# Editing an antibody against a DUF2789 protein

The surface this antibody covers is a strip of helix, loop and helix, with polar side chains set among nonpolar ones. It belongs to a DUF2789 domain-containing protein from Pseudomonadota. Every structure here is computed, and each reported effect rests on a model's assessment of the interface, with nothing measured.

Target sequence: MDTTPHSMETLFAQLGLPNDLPSIERFIATCGHLDNGLPLHEARFWTPAQAAFLRDAVTQDADWAETVDALNTRLHARPRTA

Starting antibody Fv: VH: EVQLQQSGPVLVKPGASVKISCKASGYTFTSQNMHWVRQSNGKSLEWIGRIFPETDNTSYKHNFKDKASLTVDKSSSTAYMELHSLTSEDSAVYYCARNNLDYWGQGTTLTVSS VL: QAVVTQESALTTSPGETVTLTCRSSTGIMDPITGANWVQEKPDHLFTGLIAGTESRVPGVPARFSGSLIGDKAALTITGAQTEDEAIYFCALQSGDGAVFGGGTKLTVL

Predicted structure:
């Protein structure tokens, strides 16, 4: 059985970003609220290399697809009113 | 306890290549980037690059793309940096550091002398 | 690539609060960039203090904290100790890699 655990921490490591939990939450809170219909990899804050990885991960790499979909969901989520 | 143990000091002549090792323990090696940094005689720190051991994904500062090659051996939890075509300007102390630069190796002194 | 600027030297006294700052030449710290703070003590002993702008590395004394103040990353030492005399580097980490500041020499007298 191939065990390749992917998580938000390992995804952010793959993207070259700070991957401690508070940094991940700050990223999502600040860069989230993507318009419906905007593909994750087309968000303007990615580097070209990050965008290419995210695009390819969903279509070409089943091991990353679930984690990338979770990030996509988090970044498209709308905040609750305070 | 997270530890990063680097290989010992190296003295070489200009034009040589060297390979510096960084053996990791105390955490899941494949789950964190390993960064490489050097400190030159002027005490400045320069980021060289990083490797993500799970995927072998690498990223290099532009001026190091032809100077450094980063690899890992997952079975020994060891990261390697090979430095190519060395000149006296490459003399420095070289460090490995775990992602977010939270844990550092003890440093490897490289001396390039004619 | 951005130049990262830190104070070259600061002096404080035991028990006082001191704040070191770290600024990118390209302007405001953005949320995709993390500031890592690293301490260098004599004989090239490097220790991470703060990861990702605010997260204290396990085992680091609680007197060290990281934050954003305006357009700068900040390392605050609340109640400085004589053992805190060191050089402190800021590294700004993003998807393009990391850039180090020139370091701040902190003297505690």
């Amino acid at each position: 059985m191939d065990t390749t655990p992917h998580s938000m921490e390992t995804l952010f490591a793959q993207l070259g970003l700070p991957n401690d939990l508070p940094s991940i939450e700050r990223f999502i809170a600040t860069c989230g609220h993507l318009d419906n219909g905007l593909p994750l990899h087309e968000a303007r804050f990615w580097t070209p290399a990050q965008a290419a990885f995210l695009r390819d991960a969903v279509t070409q790499d089943a091991d990353w697809a679930e984690t990338v979909d979770a990030l996509n969901t988090r970044l498209h989520a709308r905040p609750r009113t305070a | 306890e997270v530890q990063l143990q680097q290989s010992g000091p190296v003295l070489v002549k200009p034009g040589a290549s060297v390979k510096i090792s960084c053996k990791a323990s105390g955490y899941t090696f494949t789950s964190q980037n390993m960064h490489w940094v050097r400190q030159s005689n002027g005490k400045s720190l320069e980021w060289i690059g990083r490797i993500f051991p799970e995927t072998d994904n690498t990223s290099y500062k532009h001026n190091f793309k032809d100077k450094a090659s980063l690899t890992v051996d997952k079975s020994s939890s060891t990261a390697y940096m090979e430095l190519h075509s060395l000149t006296s300007e490459d003399s420095a102390v070289y460090y490995c550091a775990r992602n977010n630069l939270d844990y550092w190796g003890q440093g490897t002194t490289l001396t390039v002398s004619s | 690539q951005a130049v990262v600027t830190q104070e070259s030297a600061l002096t404080t006294s035991p028990g006082e609060t001191v704040t070191l700052t770290c600024r990118s030449s390209t302007g405001i710290m953005d949320p995709i960039t993390g500031a890592n703070w690293v301490q260098e003590k004599p004989d090239h002993l490097f220790t991470g203090l703060i990861a990702g702008t605010e997260s204290r590395v396990p085992g680091v004394p609680a007197r060290f904290s990281g934050s954003l103040i305006g357009d700068k990353a900040a390392l605050t030492i609340t109640g400085a100790q004589t053992e805190d005399e060191a050089i402190y580097f800021c590294a700004l980490q993003s998807g393009d890699g990391a850039v180090f500041g020139g370091g701040t020499k902190l003297t505690v007298l």

H: and L: mark the antibody's heavy and light chains, and residues without a prefix are the target's. Numbering is sequential along each chain. Each step is compared with the parent sequence, the best design up to that point.

## The contacts around Arg26 and Gln14

Is changing L:threonine 53 to serine expected to increase the antibody's affinity for the target?

Prediction: No; essentially no change is expected. In CDR-L2, L:Thr53 hydrogen-bonds to Arg26. Serine keeps the hydroxyl but only grazes that arginine, which suggests the bond contributes little. The parent sequence stays as it is.

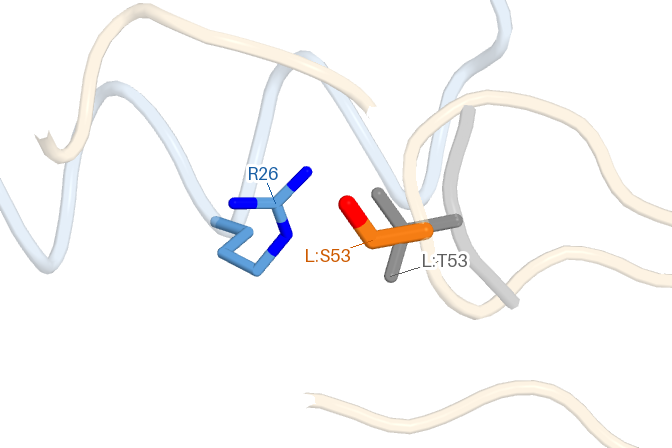
L:Threonine 53 to serine beside Arg26, with the old side chain in gray, the new one in orange and the target in blue. Throughout, dashed lines are the polar contacts of just the one model drawn; the text follows the consensus of the predictions, so the two can differ.

Is binding worse or better with H:asparagine 33 to glycine and H:phenylalanine 52 to tryptophan?

Prediction: Much worse. H:Asn33 in CDR-H1 rests against Ala13 and hydrogen-bonds to its backbone, while H:Phe52 in CDR-H2 lies against Thr10, Ala13, Gln14 and Trp64. The variant has no reliable modelled pose. Glycine removes the bonding side chain and tryptophan may crowd the helix, but their effects cannot be separated. Neither is kept.

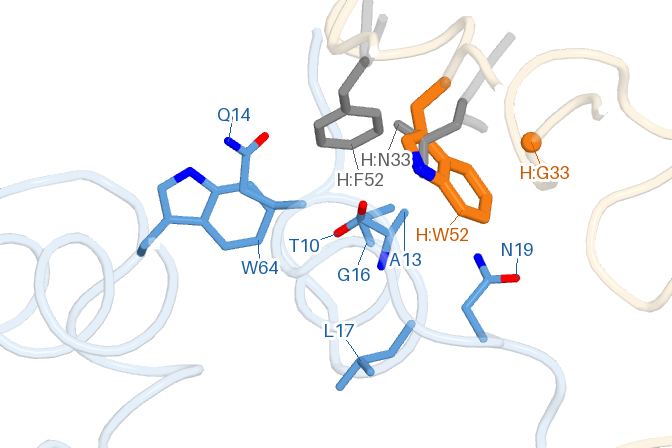
H:Asparagine 33 to glycine and H:phenylalanine 52 to tryptophan, with Thr10, Ala13, Gln14 and Trp64 nearby.

Would H:threonine 55 to aspartate be a gain or a loss for binding?

Prediction: A loss. H:Thr55 in CDR-H2 hydrogen-bonds to Gln14 and presses against both Gln14 and Trp64. Aspartate keeps the bond but gives up the packing, and H:Asn33 and H:Asn57 lose their snug fit with Ala13 and Gln14, respectively. A carboxylate probably suits this partly nonpolar spot less well than threonine with its methyl group. Threonine stays.

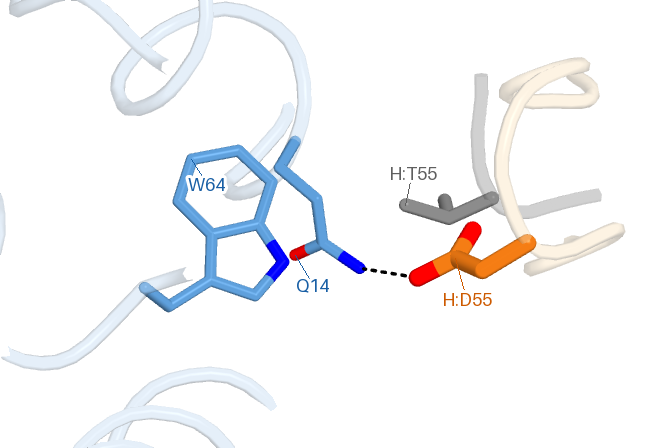
H:Threonine 55 to aspartate beside Gln14 and Trp64.

Are H:threonine 55 to glycine and L:serine 55 to asparagine together expected to raise affinity?

Prediction: No; a large decrease is expected. The model cannot place this variant with confidence. Glycine has no side chain to offer Gln14 or Trp64, and asparagine may not reproduce the hydrogen bond from L:Ser55 in CDR-L2 to Asp20. Either could be responsible, and both are dropped.

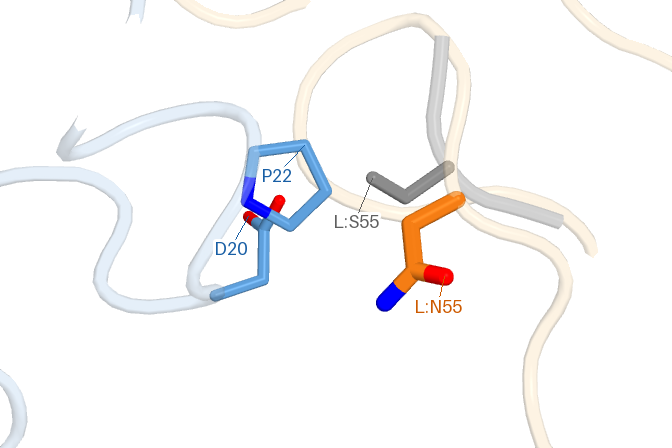
L:Serine 55 to asparagine near Asp20 and Pro22.

## CDR-H1, CDR-L1 and CDR-H2

Does binding come out worse or better with H:glutamine 32 to glutamate and L:proline 31 to leucine?

Prediction: Better. H:Gln32 in CDR-H1 hydrogen-bonds to Asn19, which glutamate only brushes in this model. L:Pro31 in CDR-L1 sits against Thr30, whereas leucine finds no lasting contact. L:Asp96 now meets Gly16, but packing is lost between H:Asn33 and Ala13, H:Phe52 and Trp64, and L:Ile32 and Phe45. These contacts do not explain the gain, and neither edit can be credited alone. Both enter the parent sequence.

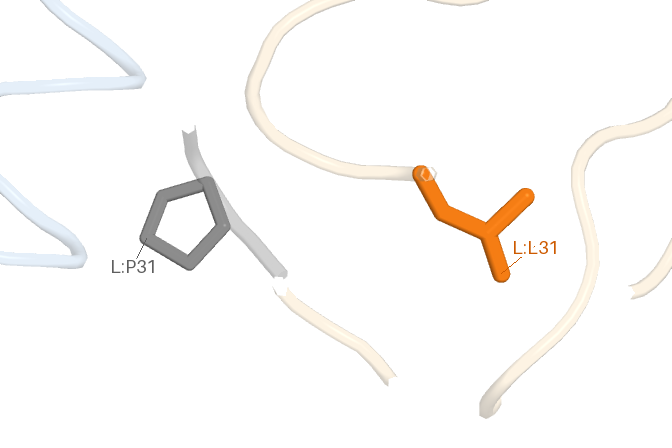
L:Proline 31 to leucine, with the old antibody laid onto the new pose and no target residue close enough to draw.

Would H:asparagine 33 to tryptophan with H:phenylalanine 52 to alanine be a gain or a loss?

Prediction: A large loss. No dependable pose emerges. A bulky ring replaces the amide that bonds to the backbone of Ala13, while a methyl group replaces the ring covering Ala13 and Gln14. Shifting bulk between these positions apparently fails to preserve the fit, though either edit might do the damage alone. Both are discarded.

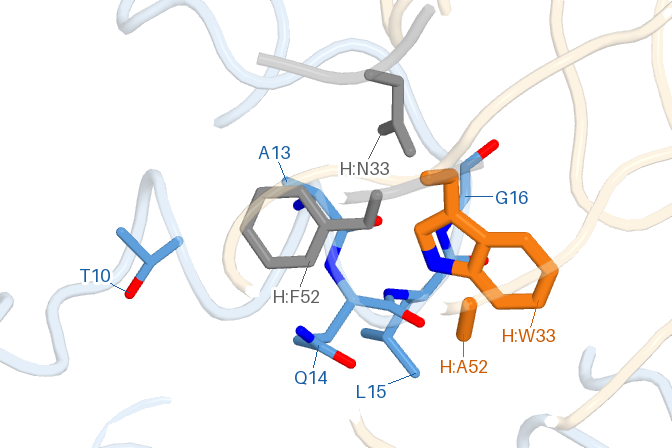
H:Asparagine 33 to tryptophan and H:phenylalanine 52 to alanine, near Thr10, Ala13 and Gln14.

Is H:glutamate 54 to histidine expected to increase affinity?

Prediction: Yes, a large increase is expected. H:Glu54 in CDR-H2 scarcely reaches His6 and Thr10. Histidine hydrogen-bonds to Asp2 and His6 and nestles against Asp2 and Thr4. H:Thr30 joins in, packing against Asp2 and bonding to both Asp2 and Thr4. Histidine offers a flat ring and a hydrogen-bond donor, which probably suit the target's acidic N-terminal stretch far better than another negative charge. The edit joins the parent sequence.

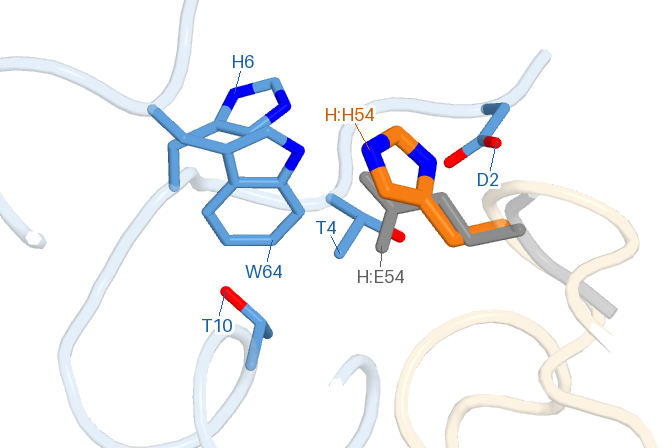
H:Glutamate 54 to histidine among Asp2, Thr4, His6 and Thr10.

## Along the stretch from Thr10 to Arg26

Is binding worse or better with L:glycine 52 to serine?

Prediction: Neither; about unchanged. L:Gly52 in CDR-L2 hydrogen-bonds to Arg26 through its backbone. Serine bonds to Asp20 and Ser23 instead. Elsewhere, H:Asn33 settles against Ala13 and H:Asn57 loses a bond to the backbone of Gln14. The exchanges appear to balance, so a small polar side chain seems to fit here. Glycine is retained.

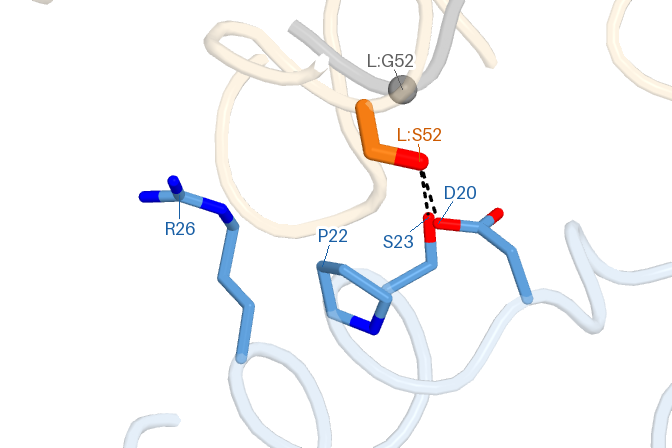
L:Glycine 52 to serine near Asp20, Ser23 and Arg26.

Would H:phenylalanine 52 to isoleucine be a gain or a loss?

Prediction: A large loss. Phenylalanine spans Thr10, Ala13 and Gln14, but isoleucine reaches only Gln14. H:Thr30 loses its hold on Asp2, and H:Arg50 its contact with Gly16. New contacts from H:His54 to Gln14 and Trp64, and from H:Asn33 to Ala13, do not compensate. Being nonpolar is apparently not enough: the broad, flat ring seems to matter. Phenylalanine stays.

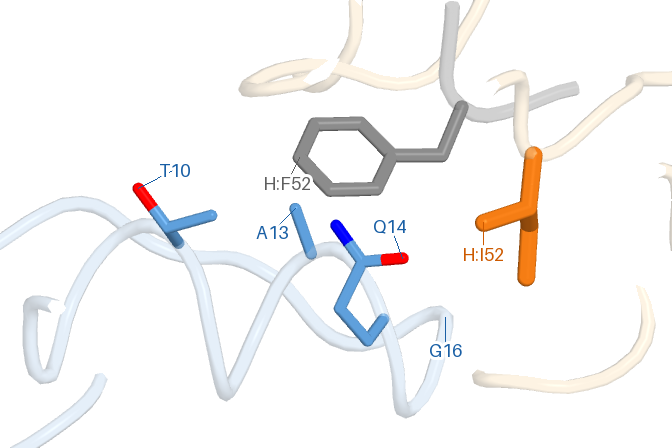
H:Phenylalanine 52 to isoleucine beside Thr10, Ala13, Gln14 and Gly16.

Is L:glutamine 93 to valine expected to strengthen binding?

Prediction: No; a decrease is expected. L:Gln93 in CDR-L3 lies along Leu17 and Pro18 and hydrogen-bonds to the backbone of Gly16. Valine, shorter and with no polar tip, keeps only Pro18. L:Met29 also leaves Cys31, although H:Asn33 gains packing on Ala13. This loop seems to reward both reach and hydrogen bonding, and glutamine is kept.

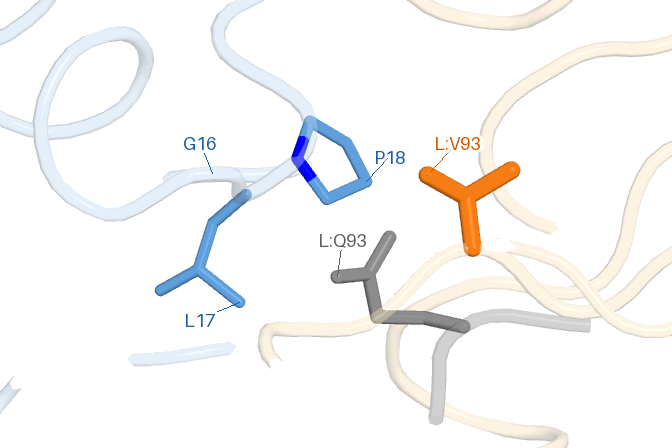
L:Glutamine 93 to valine next to Gly16, Leu17 and Pro18.

## Near Cys31 and the N-terminus

Is binding worse or better with L:methionine 29 to lysine and L:glycine 95 to aspartate?

Prediction: Much worse. L:Met29 in CDR-L1 rests on Cys31, while lysine holds no stable contact. L:Gly95 in CDR-L3 skims Gly16, Leu17, Thr47 and Gln50, and aspartate skims only Thr47. Among other shifts, L:Ile32 moves from Arg26 to Cys31, and H:His54 stops packing against Asp2. Trading a nonpolar contact for a charge may hurt, as may crowding the glycine's place, but the pair leaves this open. Neither is carried forward.

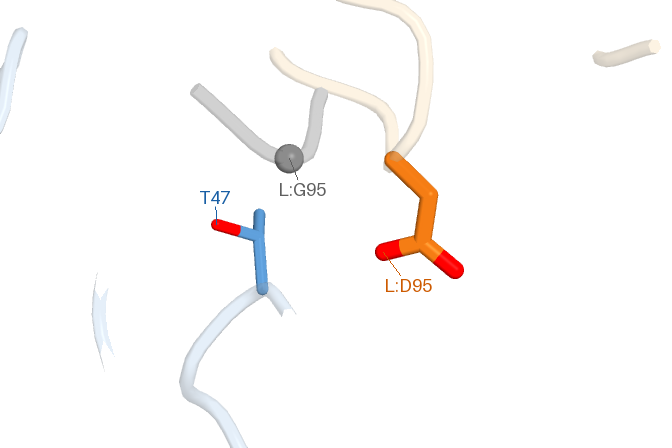
L:Glycine 95 to aspartate near Thr47, with the old antibody laid onto the new pose.

Would H:histidine 54 to asparagine be a gain or a loss?

Prediction: A large loss. Asparagine makes only glancing contact with His6, giving up histidine's hold on Asp2 and Thr4. H:Thr30 loses its bond to Thr4, and the framework residue H:Lys74 loses its packing and salt bridge with Asp2. A bond from L:Thr53 to Arg26 returns without making up the difference. Since neutral asparagine also falls short, histidine's advantage over glutamate probably comes from the ring itself as well as any relief of charge. Histidine remains.

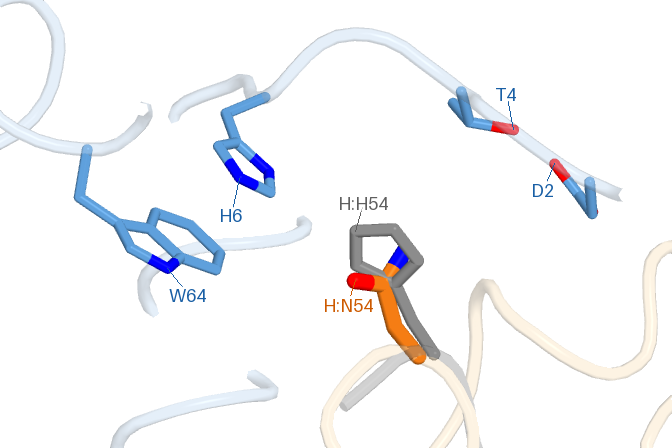
H:Histidine 54 to asparagine near Asp2, Thr4 and His6.

## Around Asn19, Asp20 and the neighbouring helix

Are H:asparagine 100 to aspartate and L:isoleucine 32 to methionine expected to increase affinity?

Prediction: No; a large decrease is expected. H:Asn100 in CDR-H3 sits against Pro18 and hydrogen-bonds to Asp20. Aspartate still meets Pro18 but puts a negative charge beside that of Asp20. In CDR-L1, L:Ile32 packs against Arg26 and Thr30 and bonds to Arg26 through its backbone. Methionine turns to Cys31 and Phe45 instead, while L:Met29 loses Cys31 and L:Thr33 loses Phe27. Repulsion and a rearranged loop are both plausible causes, and both edits are dropped.

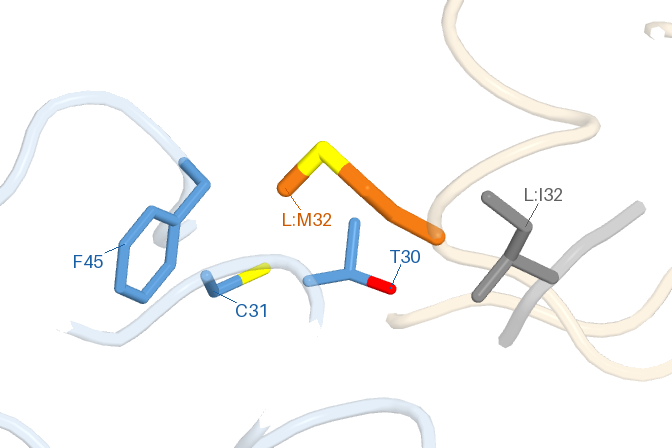
L:Isoleucine 32 to methionine near Thr30, Cys31 and Phe45, with the old antibody laid onto the new pose.

Is binding worse or better with L:glycine 52 to glutamate?

Prediction: Much worse. Where glycine supplies a backbone bond to Arg26, the glutamate variant yields no trustworthy pose. Serine is tolerated here, so a side chain as such is unlikely to be the problem. Glutamate is probably too long, too negative for the nearby Asp20, or both. Glycine stays.

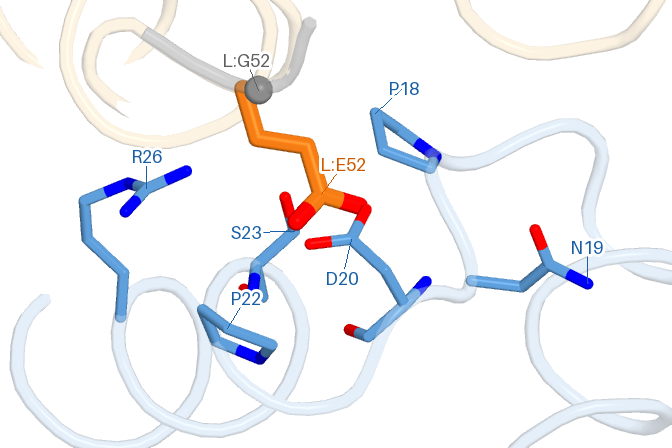
L:Glycine 52 to glutamate, laid onto the parent sequence's pose near Asp20, Ser23 and Arg26.

Would H:asparagine 99 to serine be a gain or a loss?

Prediction: A large loss. H:Asn99 in CDR-H3 hydrogen-bonds to Asn19, and with serine the model finds no convincing placement for the antibody. Serine may be too short to replace the amide, which might also help shape this short loop. Asparagine is retained.

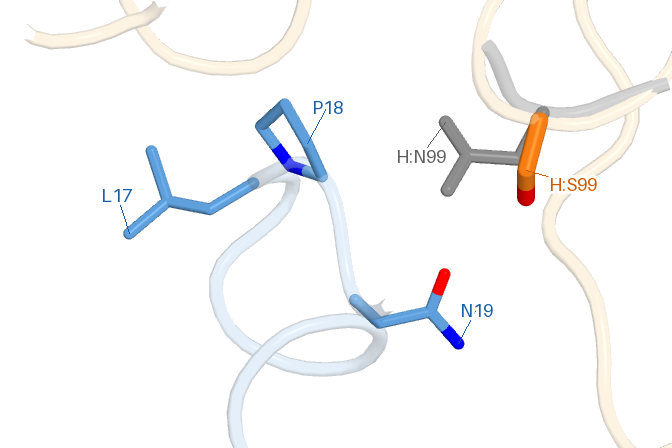
H:Asparagine 99 to serine, laid onto the parent sequence's pose beside Leu17, Pro18 and Asn19.

Are L:isoleucine 32 to valine and L:glycine 95 to serine expected to increase affinity?

Prediction: No; a decrease is expected. Valine packs against Phe27 in place of isoleucine's contacts with Arg26 and Thr30. Serine, like glycine, barely meets the target. L:Thr33 loses Phe27, and H:Asn57 loses its bond to the backbone of Gln14. The shorter side chain at L:32 may loosen the fit to the helix, but the serine could contribute too. Neither is kept.

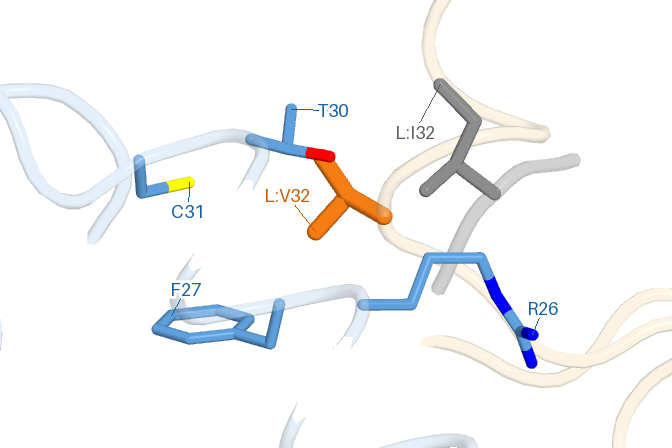
L:Isoleucine 32 to valine beside Arg26, Phe27, Thr30 and Cys31.

## The whole interface

The best design carries H:glutamine 32 to glutamate, L:proline 31 to leucine and H:glutamate 54 to histidine. It is predicted to bind far better than the starting antibody, with a confidently modelled interface in which H:Glu32 does hydrogen-bond to Asn19.

Its sequence: VH: EVQLQQSGPVLVKPGASVKISCKASGYTFTSENMHWVRQSNGKSLEWIGRIFPHTDNTSYKHNFKDKASLTVDKSSSTAYMELHSLTSEDSAVYYCARNNLDYWGQGTTLTVSS VL: QAVVTQESALTTSPGETVTLTCRSSTGIMDLITGANWVQEKPDHLFTGLIAGTESRVPGVPARFSGSLIGDKAALTITGAQTEDEAIYFCALQSGDGAVFGGGTKLTVL

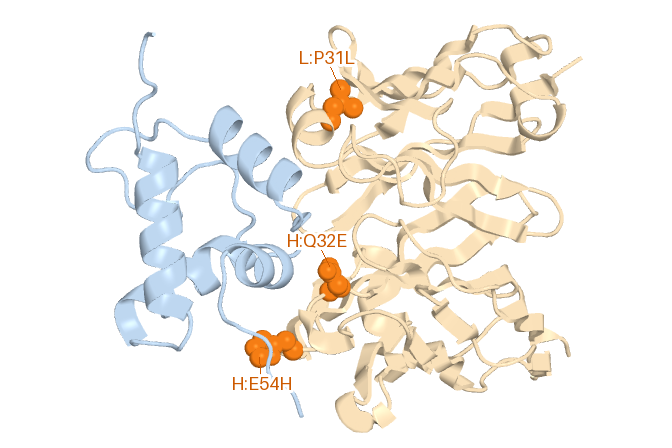
The final complex, with the target in pale blue, the antibody in pale orange and the side chains that differ from the start as orange spheres.

The predictions favor histidine at H:54, holding Asp2, Thr4 and His6 with support from H:Thr30 and H:Lys74. Along the helix that follows, they favor the flat ring of H:Phe52 across Thr10, Ala13 and Gln14, with threonine at H:55 for both bonding and packing. On the loop from Gly16 to Asp20, they favor the amides of H:Asn99 and L:Gln93, while L:52 does best small and uncharged, as glycine or serine.

The evidence for H:Asn33, H:Asn100, L:Ser55, L:Gly95 and the nonpolar L:Met29 and L:Ile32 comes only from paired edits, as does that for H:Glu32 and L:Leu31, so keeping them is more tentative advice. The predictions discourage acidic side chains near Asp2 or Asp20, aspartate at H:55, and smaller replacements for the rings and amides that carry the interface.